User: What is the target, and where does the binder sit?

Expert: It is an Hpt domain-containing protein from a Betaproteobacteria bacterium, possibly just one domain of it. The site is almost entirely helical, mixing greasy side chains with polar and charged ones. All structures and binding outcomes here are computed, not measured.

User: The target sequence is: MLLDRELIAEIRRIEQATGRDDLFSGFVRSLERSLAGFGTAFSDYIARGDTSAAARAAHTLKGGCRQLGAQALGDLFADIERWAKAGDYAEAKRAFDGGAGLITQSLEELKRA

The starting design, an 86-residue minibinder, is: MNALELELIRQILEVFEEYVEENRIDAEAIRADSSEDYVTVRLRVVRRGDEFSEVEAELGPDDEDDFDGDLLGRMVRLLAELIEEQ

Computed backbone of the complex, before any changes:
């Protein structure tokens, strides 16, 4: 439900065959860094009224989450992107703030996977 | 352009290149600017004769840079297939 386990399993097989134990964890660290920076960057963009930058920031997280199989988290950022594009910054901010638990849970599951 | 997607792809490209070099596989991995706003990513594996297995995408700025929405997955699966064949 939260994760695409088939993709993760493929990445783990690559790790075993290549002797690298850090490929998937590297992906997760890249996603985690992007998530950690999003709140501040998004707030700056909406304070300036920069709709394009706000939407692009959400789009970035949407794509990265979905590509790692974190579908629910990707859906969250898809909602945030839609609100930002519409200039509905209050709704976008509420969605992000309300998603804090989902972000934490998704990262914890990715780190265990 | 999805900066996070490019970072994930960079990581898998690195693993692909190392594996190909270590195993002397006739394959290539390319990341090239195709214009000011677009990047082309290609993995190509020589098969039998002149045949190739290939993953290729052009990544652009906004929603248009999400080609099929599964570029990382396609790259992962191609590498996994290559490993299985060795």
């Amino acid at each position: 439900m939260l994760l695409d386990r088939e993709l993760i399993a493929e990445i783990r097989r690559i790790e075993q065959a290549t002797g690298r134990d850090d490929l998937f964890s590297g992906f997760v660290r890249s996603l985690e860094r992007s998530l950690a920076g999003f709140g501040t960057a998004f707030s700056d963009y909406i304070a300036r009224g920069d709709t394009s930058a706000a939407a692009r920031a959400a789009h970035t997280l949407k794509g990265g989450c979905r590509q790692l199989g974190a579908q629910a988290l990707g859906d969250l950022f898809a909602d945030i992107e839609r609100w930002a594009k519409a200039g509905d910054y209050a709704e976008a901010k509420r969605a992000f703030d309300g998603g804090a638990g989902l972000i934490t849970q998704s990262l914890e599951e990715l780190k265990r996977a | 352009m999805n900066a996070l997607e490019l970072e994930l792809i960079r990581q898998i490209l690195e693993v692909f290149e190392e594996y190909v070099e270590e195993n002397r596989i006739d394959a290539e991995a390319i990341r090239a600017d195709s214009s000011e706003d677009y990047v082309t990513v290609r993995l190509r594996v020589v098969r039998r004769g002149d045949e190739f297995s290939e993953v290729e995408a052009e990544l652009g700025p906004d929603d248009e840079d999400d080609f099929d929405g599964d570029l990382l997955g396609r790259m992962v699966r191609l590498l996994a297939e290559l490993i299985e064949e060795q």

Each step changes the parent, meaning the best design so far. Might Val76→Lys, in the binder's second helix, be expected to bind more poorly?

Expert: Yes, poorer binding is expected. Val76 nestles among the target's Leu7, Glu10, Ile11 and Ile14. Lysine keeps only Ile14 and hydrogen-bonds to the target's Gln67 backbone. A long, charged side chain seems ill suited to this mostly greasy patch, and the parent stays.

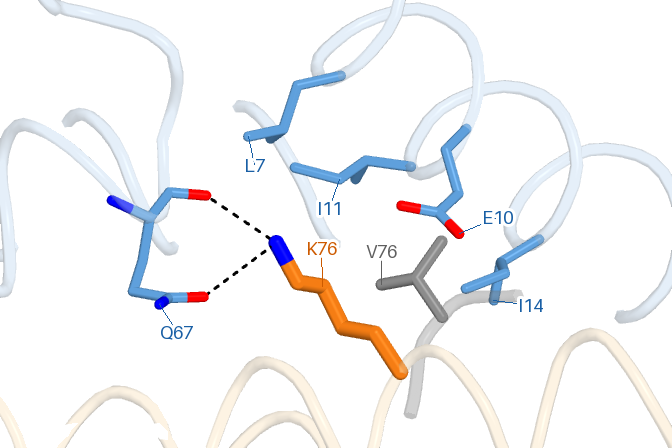
Val76→Lys near target Leu7, Glu10, Ile11 and Ile14, with the old side chain gray, the new one orange and target residues blue. Throughout, dashed lines are the polar contacts of just the one model drawn; the discussion ignores those that don't recur across predictions.

User: Does Leu79→Phe, further along that helix, bind more tightly than the parent?

Expert: Yes, tighter binding is predicted. Leucine touches only the target's Ile14, while phenylalanine also reaches Thr18. The broader ring probably covers more of that helix face. This becomes the parent.

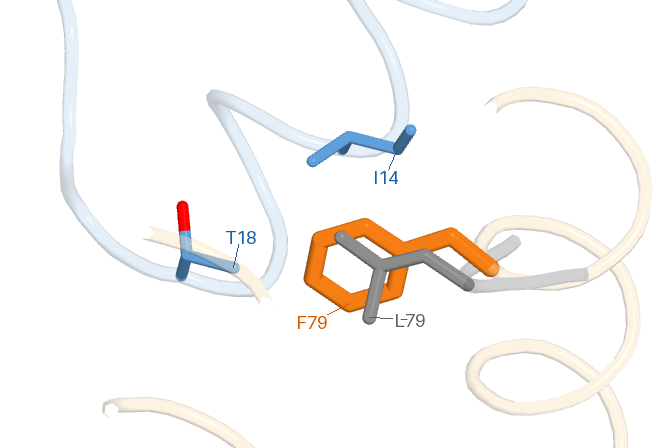
Leu79→Phe with target Ile14 and Thr18.

User: Up, down or flat: how does Glu5→Tyr + Leu71→Val affect binding?

Expert: Sharply down, in the prediction. Glu5, in the first helix, lies against the target's Gly63 and Gln67 and hydrogen-bonds to the latter. Tyrosine keeps only the Gln67 packing. Binder position 71 loses its faint touch on Gln67, and the neighboring Leu72 loses a backbone hydrogen bond to it. Weaker polar anchoring may be responsible, but the two changes cannot be separated.

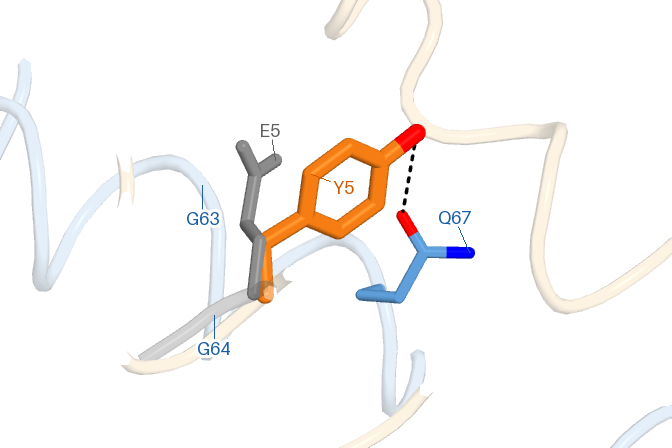
Glu5→Tyr with target Gly63, Gly64 and Gln67.

User: What is the expected outcome of Leu8→Ala + Ile83→Val, one in each helix?

Expert: Probably improved binding. Alanine keeps the target's Phe27 but leaves Gly64, and valine keeps Ala17 but leaves Ile14. Meanwhile the binder's Leu4 gains contact with target Thr60 and a backbone hydrogen bond to Gln67, and binder Glu7 replaces Gln11 in bonding to target Ser30. Less bulk may let the first helix settle differently, though this step credits neither change alone. Both enter the parent.

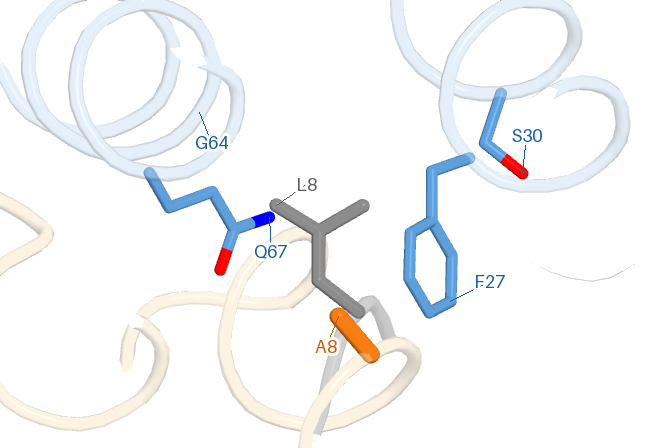
Leu8→Ala with target Phe27, Ser30, Gly64 and Gln67.

User: Would Ala8→Leu + Leu72→Tyr help or hurt the interaction?

Expert: It is predicted to hurt badly. Leu8 adds the target's Gln67 and Leu68 to its Phe27 contact, while position 72, in the second helix, rests on Gln67 either way. However, the binder's Asn2 loses its hydrogen bond to the target's Thr60 backbone, and binder Leu4 leaves Ser34 and Thr60. The added bulk may unseat the binder's N-terminal end.

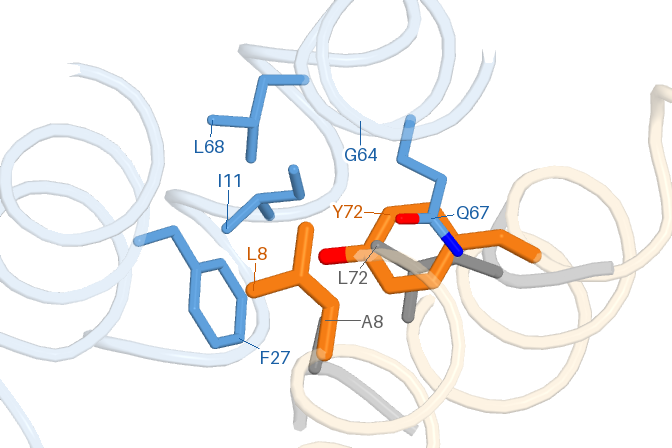
Ala8→Leu + Leu72→Tyr with target Ile11, Phe27, Gln67 and Leu68.

User: Is Leu72→Tyr + Val76→Arg a better binder than the parent?

Expert: No, it is predicted to be far poorer. In the parent, Leu72 meets the target's Gln67 and Val76 fills the patch around Ile11. The variant cannot be placed reliably, so its contacts are unknown. Crowding from two larger side chains a turn apart is only a guess.

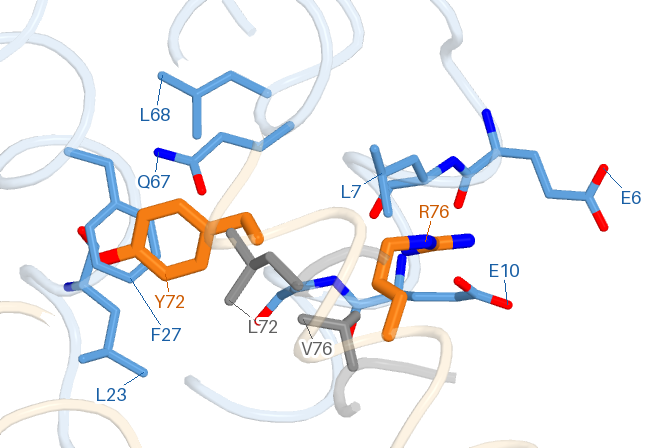
Leu72→Tyr + Val76→Arg laid onto the parent's pose, with target Leu7, Glu10, Ile11, Phe27 and Gln67.

User: Might Leu4→Tyr + Glu64→Tyr be expected to bind more poorly?

Expert: Yes, much poorer binding is expected. Leu4, in the first helix, sits among the target's Ser30, Leu31, Ser34, Thr60 and Gly64. Tyrosine picks up target Leu68 but loses Ser34, Thr60 and the backbone bond to Gln67. In the binder's loop, Glu64 gives up a salt bridge to target Lys85 and a backbone hydrogen bond to His59, and its replacement lies against both, plus Ala55 and Arg56. Either change could account for the drop.

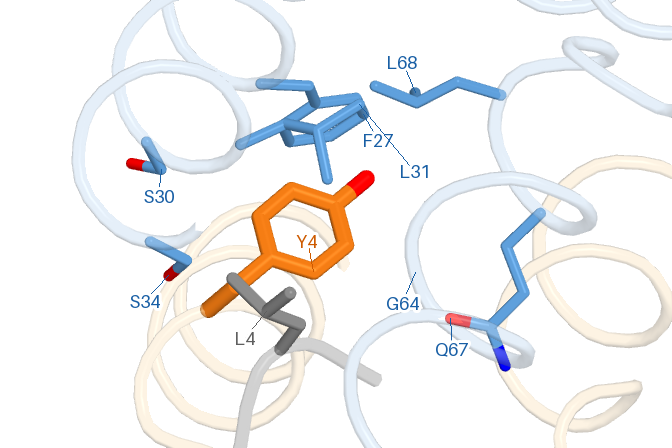
Leu4→Tyr with target Ser30, Leu31, Ser34, Gly64 and Leu68.

User: Does Val15→Ala, later in the first helix, bind more tightly than the parent?

Expert: No, predicted binding is essentially unchanged. Valine touches the target's Thr18 and Arg20, and alanine only Arg20, suggesting that the Thr18 contact adds little. The parent keeps valine.

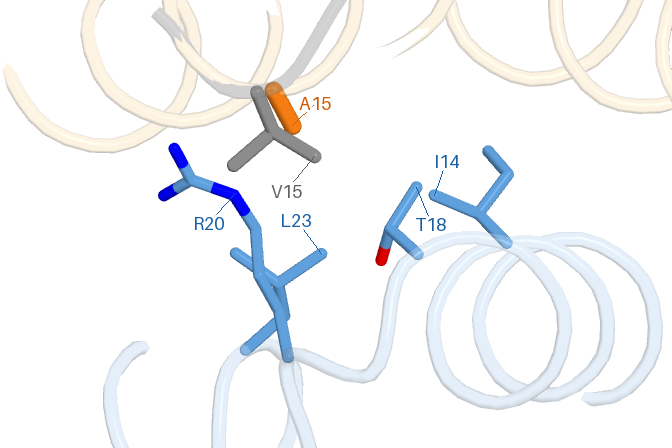
Val15→Ala with target Thr18 and Arg20.

User: Up, down or flat for Ala8→Leu alone?

Expert: Down, by prediction. Both side chains touch just the target's Phe27. With leucine, the binder's Gln11 regains hydrogen bonds to target Phe27 and Ser30, but binder Leu4 loses Ser34, Thr60 and its backbone bond to Gln67. Since Val83 stays in place, this isolates a benefit of alanine, which probably leaves Leu4 room to seat well.

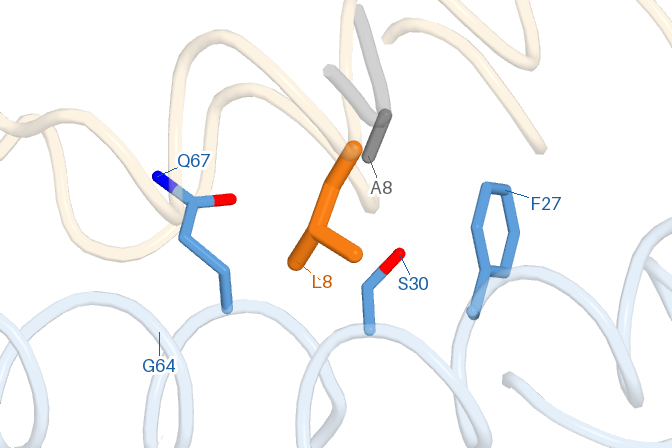
Ala8→Leu with target Phe27, Ser30, Gly64 and Gln67.

User: What is the expected outcome of Ala8→Leu + Tyr19→Phe?

Expert: Probably diminished binding. Leu8 reaches the target's Phe27 and Leu68, while binder Leu4 again loses Thr60 and its bond to Gln67. Further down the first helix, removing the Tyr19 hydroxyl keeps target Thr18 but drops Ala17. The result resembles Ala8→Leu alone, so the effect of Phe19 is unclear.

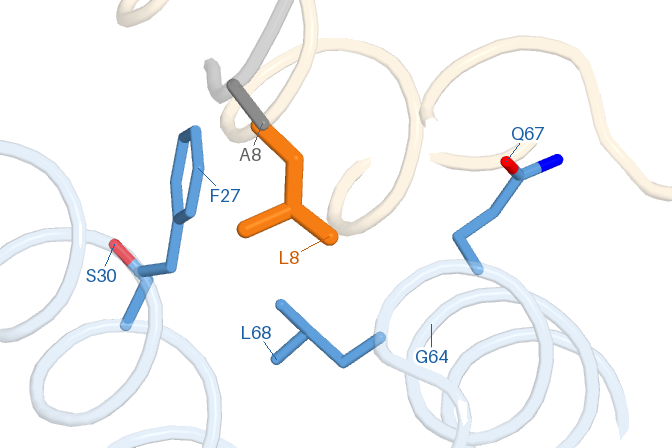
Ala8→Leu with target Phe27, Gly64, Gln67 and Leu68.

User: Would Gly73→Ser, in the second helix, help or hurt?

Expert: Neither, really, as modelled. Glycine only grazes the target's Leu7, and serine makes firmer contact. There seems to be room for a small side chain but little reward, so the parent is kept.

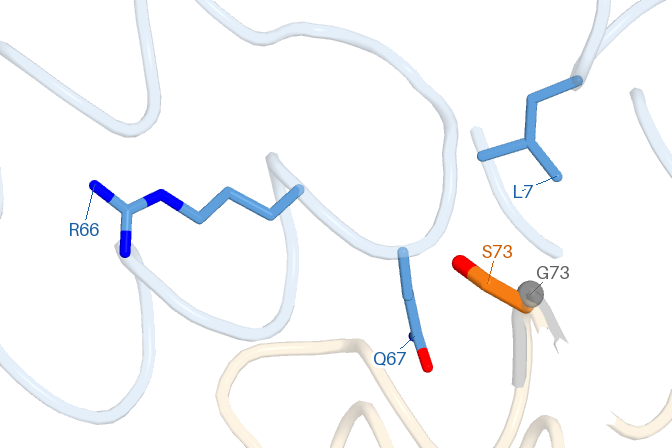
Gly73→Ser with target Leu7, Arg66 and Gln67.

User: Is Ala8→Leu + Gly69→Ser a better binder than the parent?

Expert: No, the prediction makes it poorer. Gly69, in a binder loop, brushes the target's Gly63, Arg66 and Gln67, and serine brushes only Gln67. Leu8 touches target Phe27 and Leu68, and binder Leu4 loses the same contacts as with Ala8→Leu alone, making that change the likelier cause.

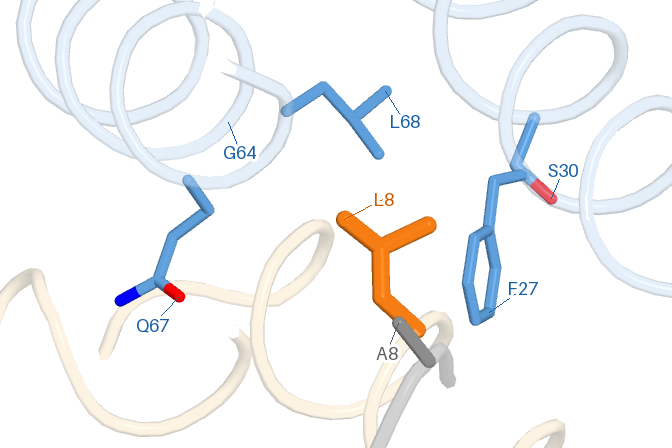
Ala8→Leu with target Phe27, Ser30, Gln67 and Leu68.

User: Might Leu72→Tyr alone be expected to bind more poorly?

Expert: Yes, poorer binding is expected. Tyrosine rests on the target's Gln67 as leucine does, gaining no new partner. Elsewhere, binder Asp68 loses its salt bridge to target Arg66, and binder Leu4 leaves Ser34. The ring may nudge the nearby loop, though its own contacts do not explain the decline.

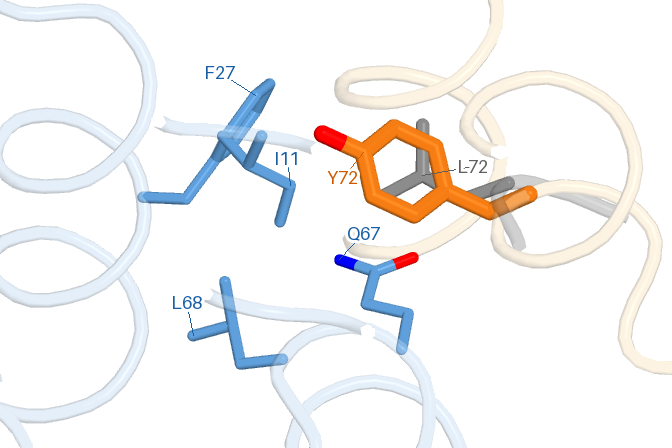
Leu72→Tyr with target Ile11, Phe27, Gln67 and Leu68.

User: Does Ala8→Leu + Val76→Arg bind more tightly than the parent?

Expert: No, predicted binding is far weaker. Arginine forms a salt bridge with the target's Glu10 but lets go of Ile14. Leu8 still touches only target Phe27, while binder Asn2 and Leu4 lose their hydrogen bonds to Thr60 and Gln67. The drop exceeds that of Ala8→Leu alone, suggesting that both helices are disturbed.

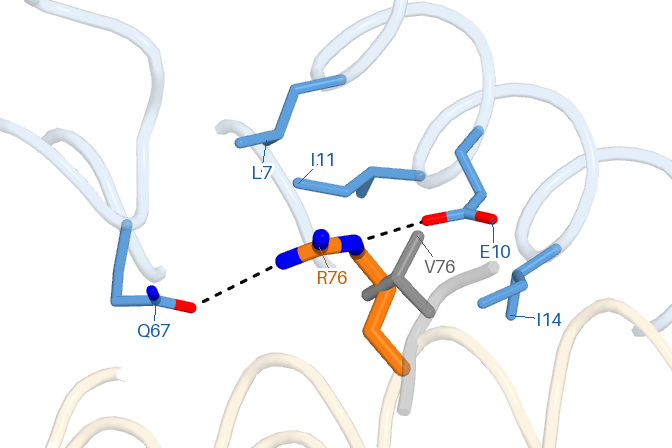
Val76→Arg with target Leu7, Glu10, Ile11 and Ile14.

User: Up, down or flat for Val76→Arg alone?

Expert: Down, in the prediction. Arginine keeps the target's Leu7, Glu10 and Ile11 and pairs with the Glu10 charge, but again loses Ile14. Binder Ile12 also leaves target Phe27. Taken with the lysine result, this suggests that valine's compact, nonpolar fit is worth more than an added polar bond.

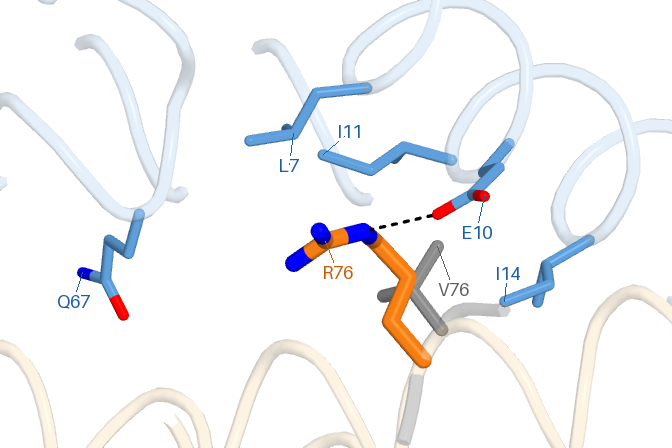
Val76→Arg with target Leu7, Glu10, Ile11, Ile14 and Gln67.

User: What is the expected outcome of Asp65→Thr, in the binder's loop?

Expert: Probably unchanged binding. Aspartate lies near the target's Glu81, also negative, while threonine has no consistent partner. Any repulsion is presumably mild, perhaps screened by water. The parent stays.

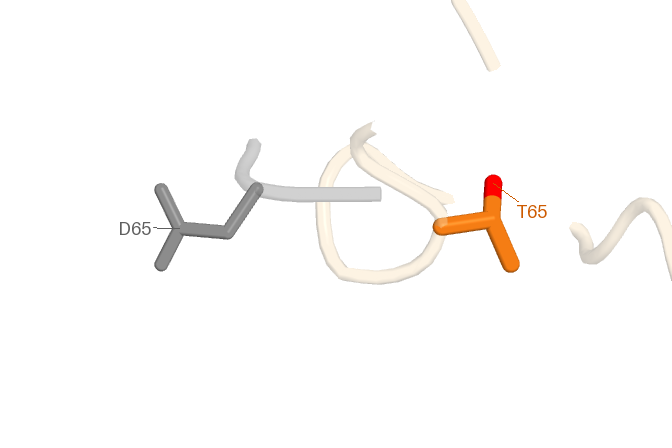
Asp65→Thr with the parent laid onto the new pose and no target residue close enough to be drawn.

User: Would Leu4→His help or hurt?

Expert: It should hurt greatly, according to the prediction. Histidine touches and hydrogen-bonds to the target's Ser30 but abandons Leu31, Ser34, Thr60, Gly64 and the backbone bond to Gln67. Binder Asn2 and Glu7 lose hydrogen bonds too. A flat, polar ring apparently cannot fill the hollow that leucine occupies between target helices.

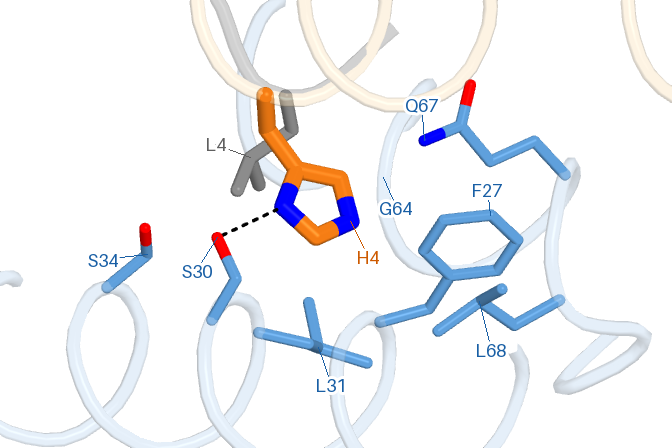
Leu4→His with target Ser30, Leu31, Ser34, Gly64 and Gln67.

User: Which design is best overall?

Expert: The one carrying Leu8→Ala + Leu79→Phe + Ile83→Val. It has a confidently modelled interface and is predicted to bind far better than the start.

Its sequence is: MNALELEAIRQILEVFEEYVEENRIDAEAIRADSSEDYVTVRLRVVRRGDEFSEVEAELGPDDEDDFDGDLLGRMVRLFAELVEEQ

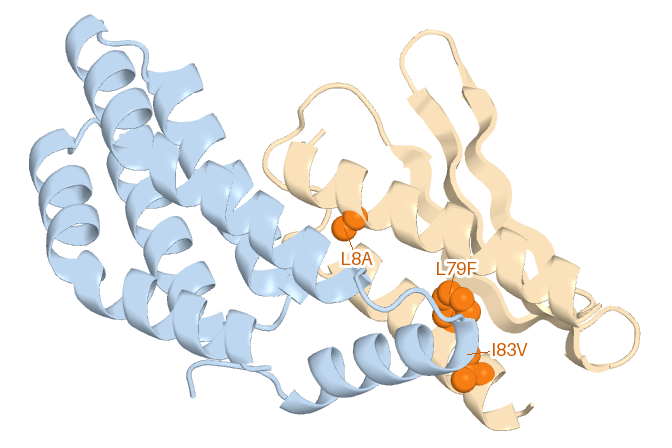
The whole final complex, with the target pale blue, the binder pale orange and the side chains that differ from the start as orange spheres.

User: What does this target want from a binder?

Expert: The predictions favor well-fitted nonpolar side chains on both helices. In the first, they favor leucine at position 4, in the hollow by the target's Leu31 and Gly64, and a small alanine at 8, against Phe27. In the second, they favor leucine at 72 against the target's Gln67, valine at 76 among Leu7, Ile11 and Ile14, and phenylalanine at 79 across Ile14 and Thr18. Val83 meets target Ala17, but its own contribution is unresolved.

Modelled salt bridges surround this core, linking binder Glu18 to target Arg20, Glu64 to Lys85, Asp68 to Lys62 and Arg66, Arg77 to Glu10, and Glu84 to Arg13, though none is tested alone. Binder positions 15, 65 and 73 tolerate the modest changes tried.

The predictions disfavor histidine at 4, leucine at 8, tyrosine at 72 and long, positive side chains at 76. Tyrosine at 4, 5 or 64 and valine at 71 are suspect, but appear only in pairs. A new contact or salt bridge is not expected to pay when it disturbs the fit around Leu4 or Val76.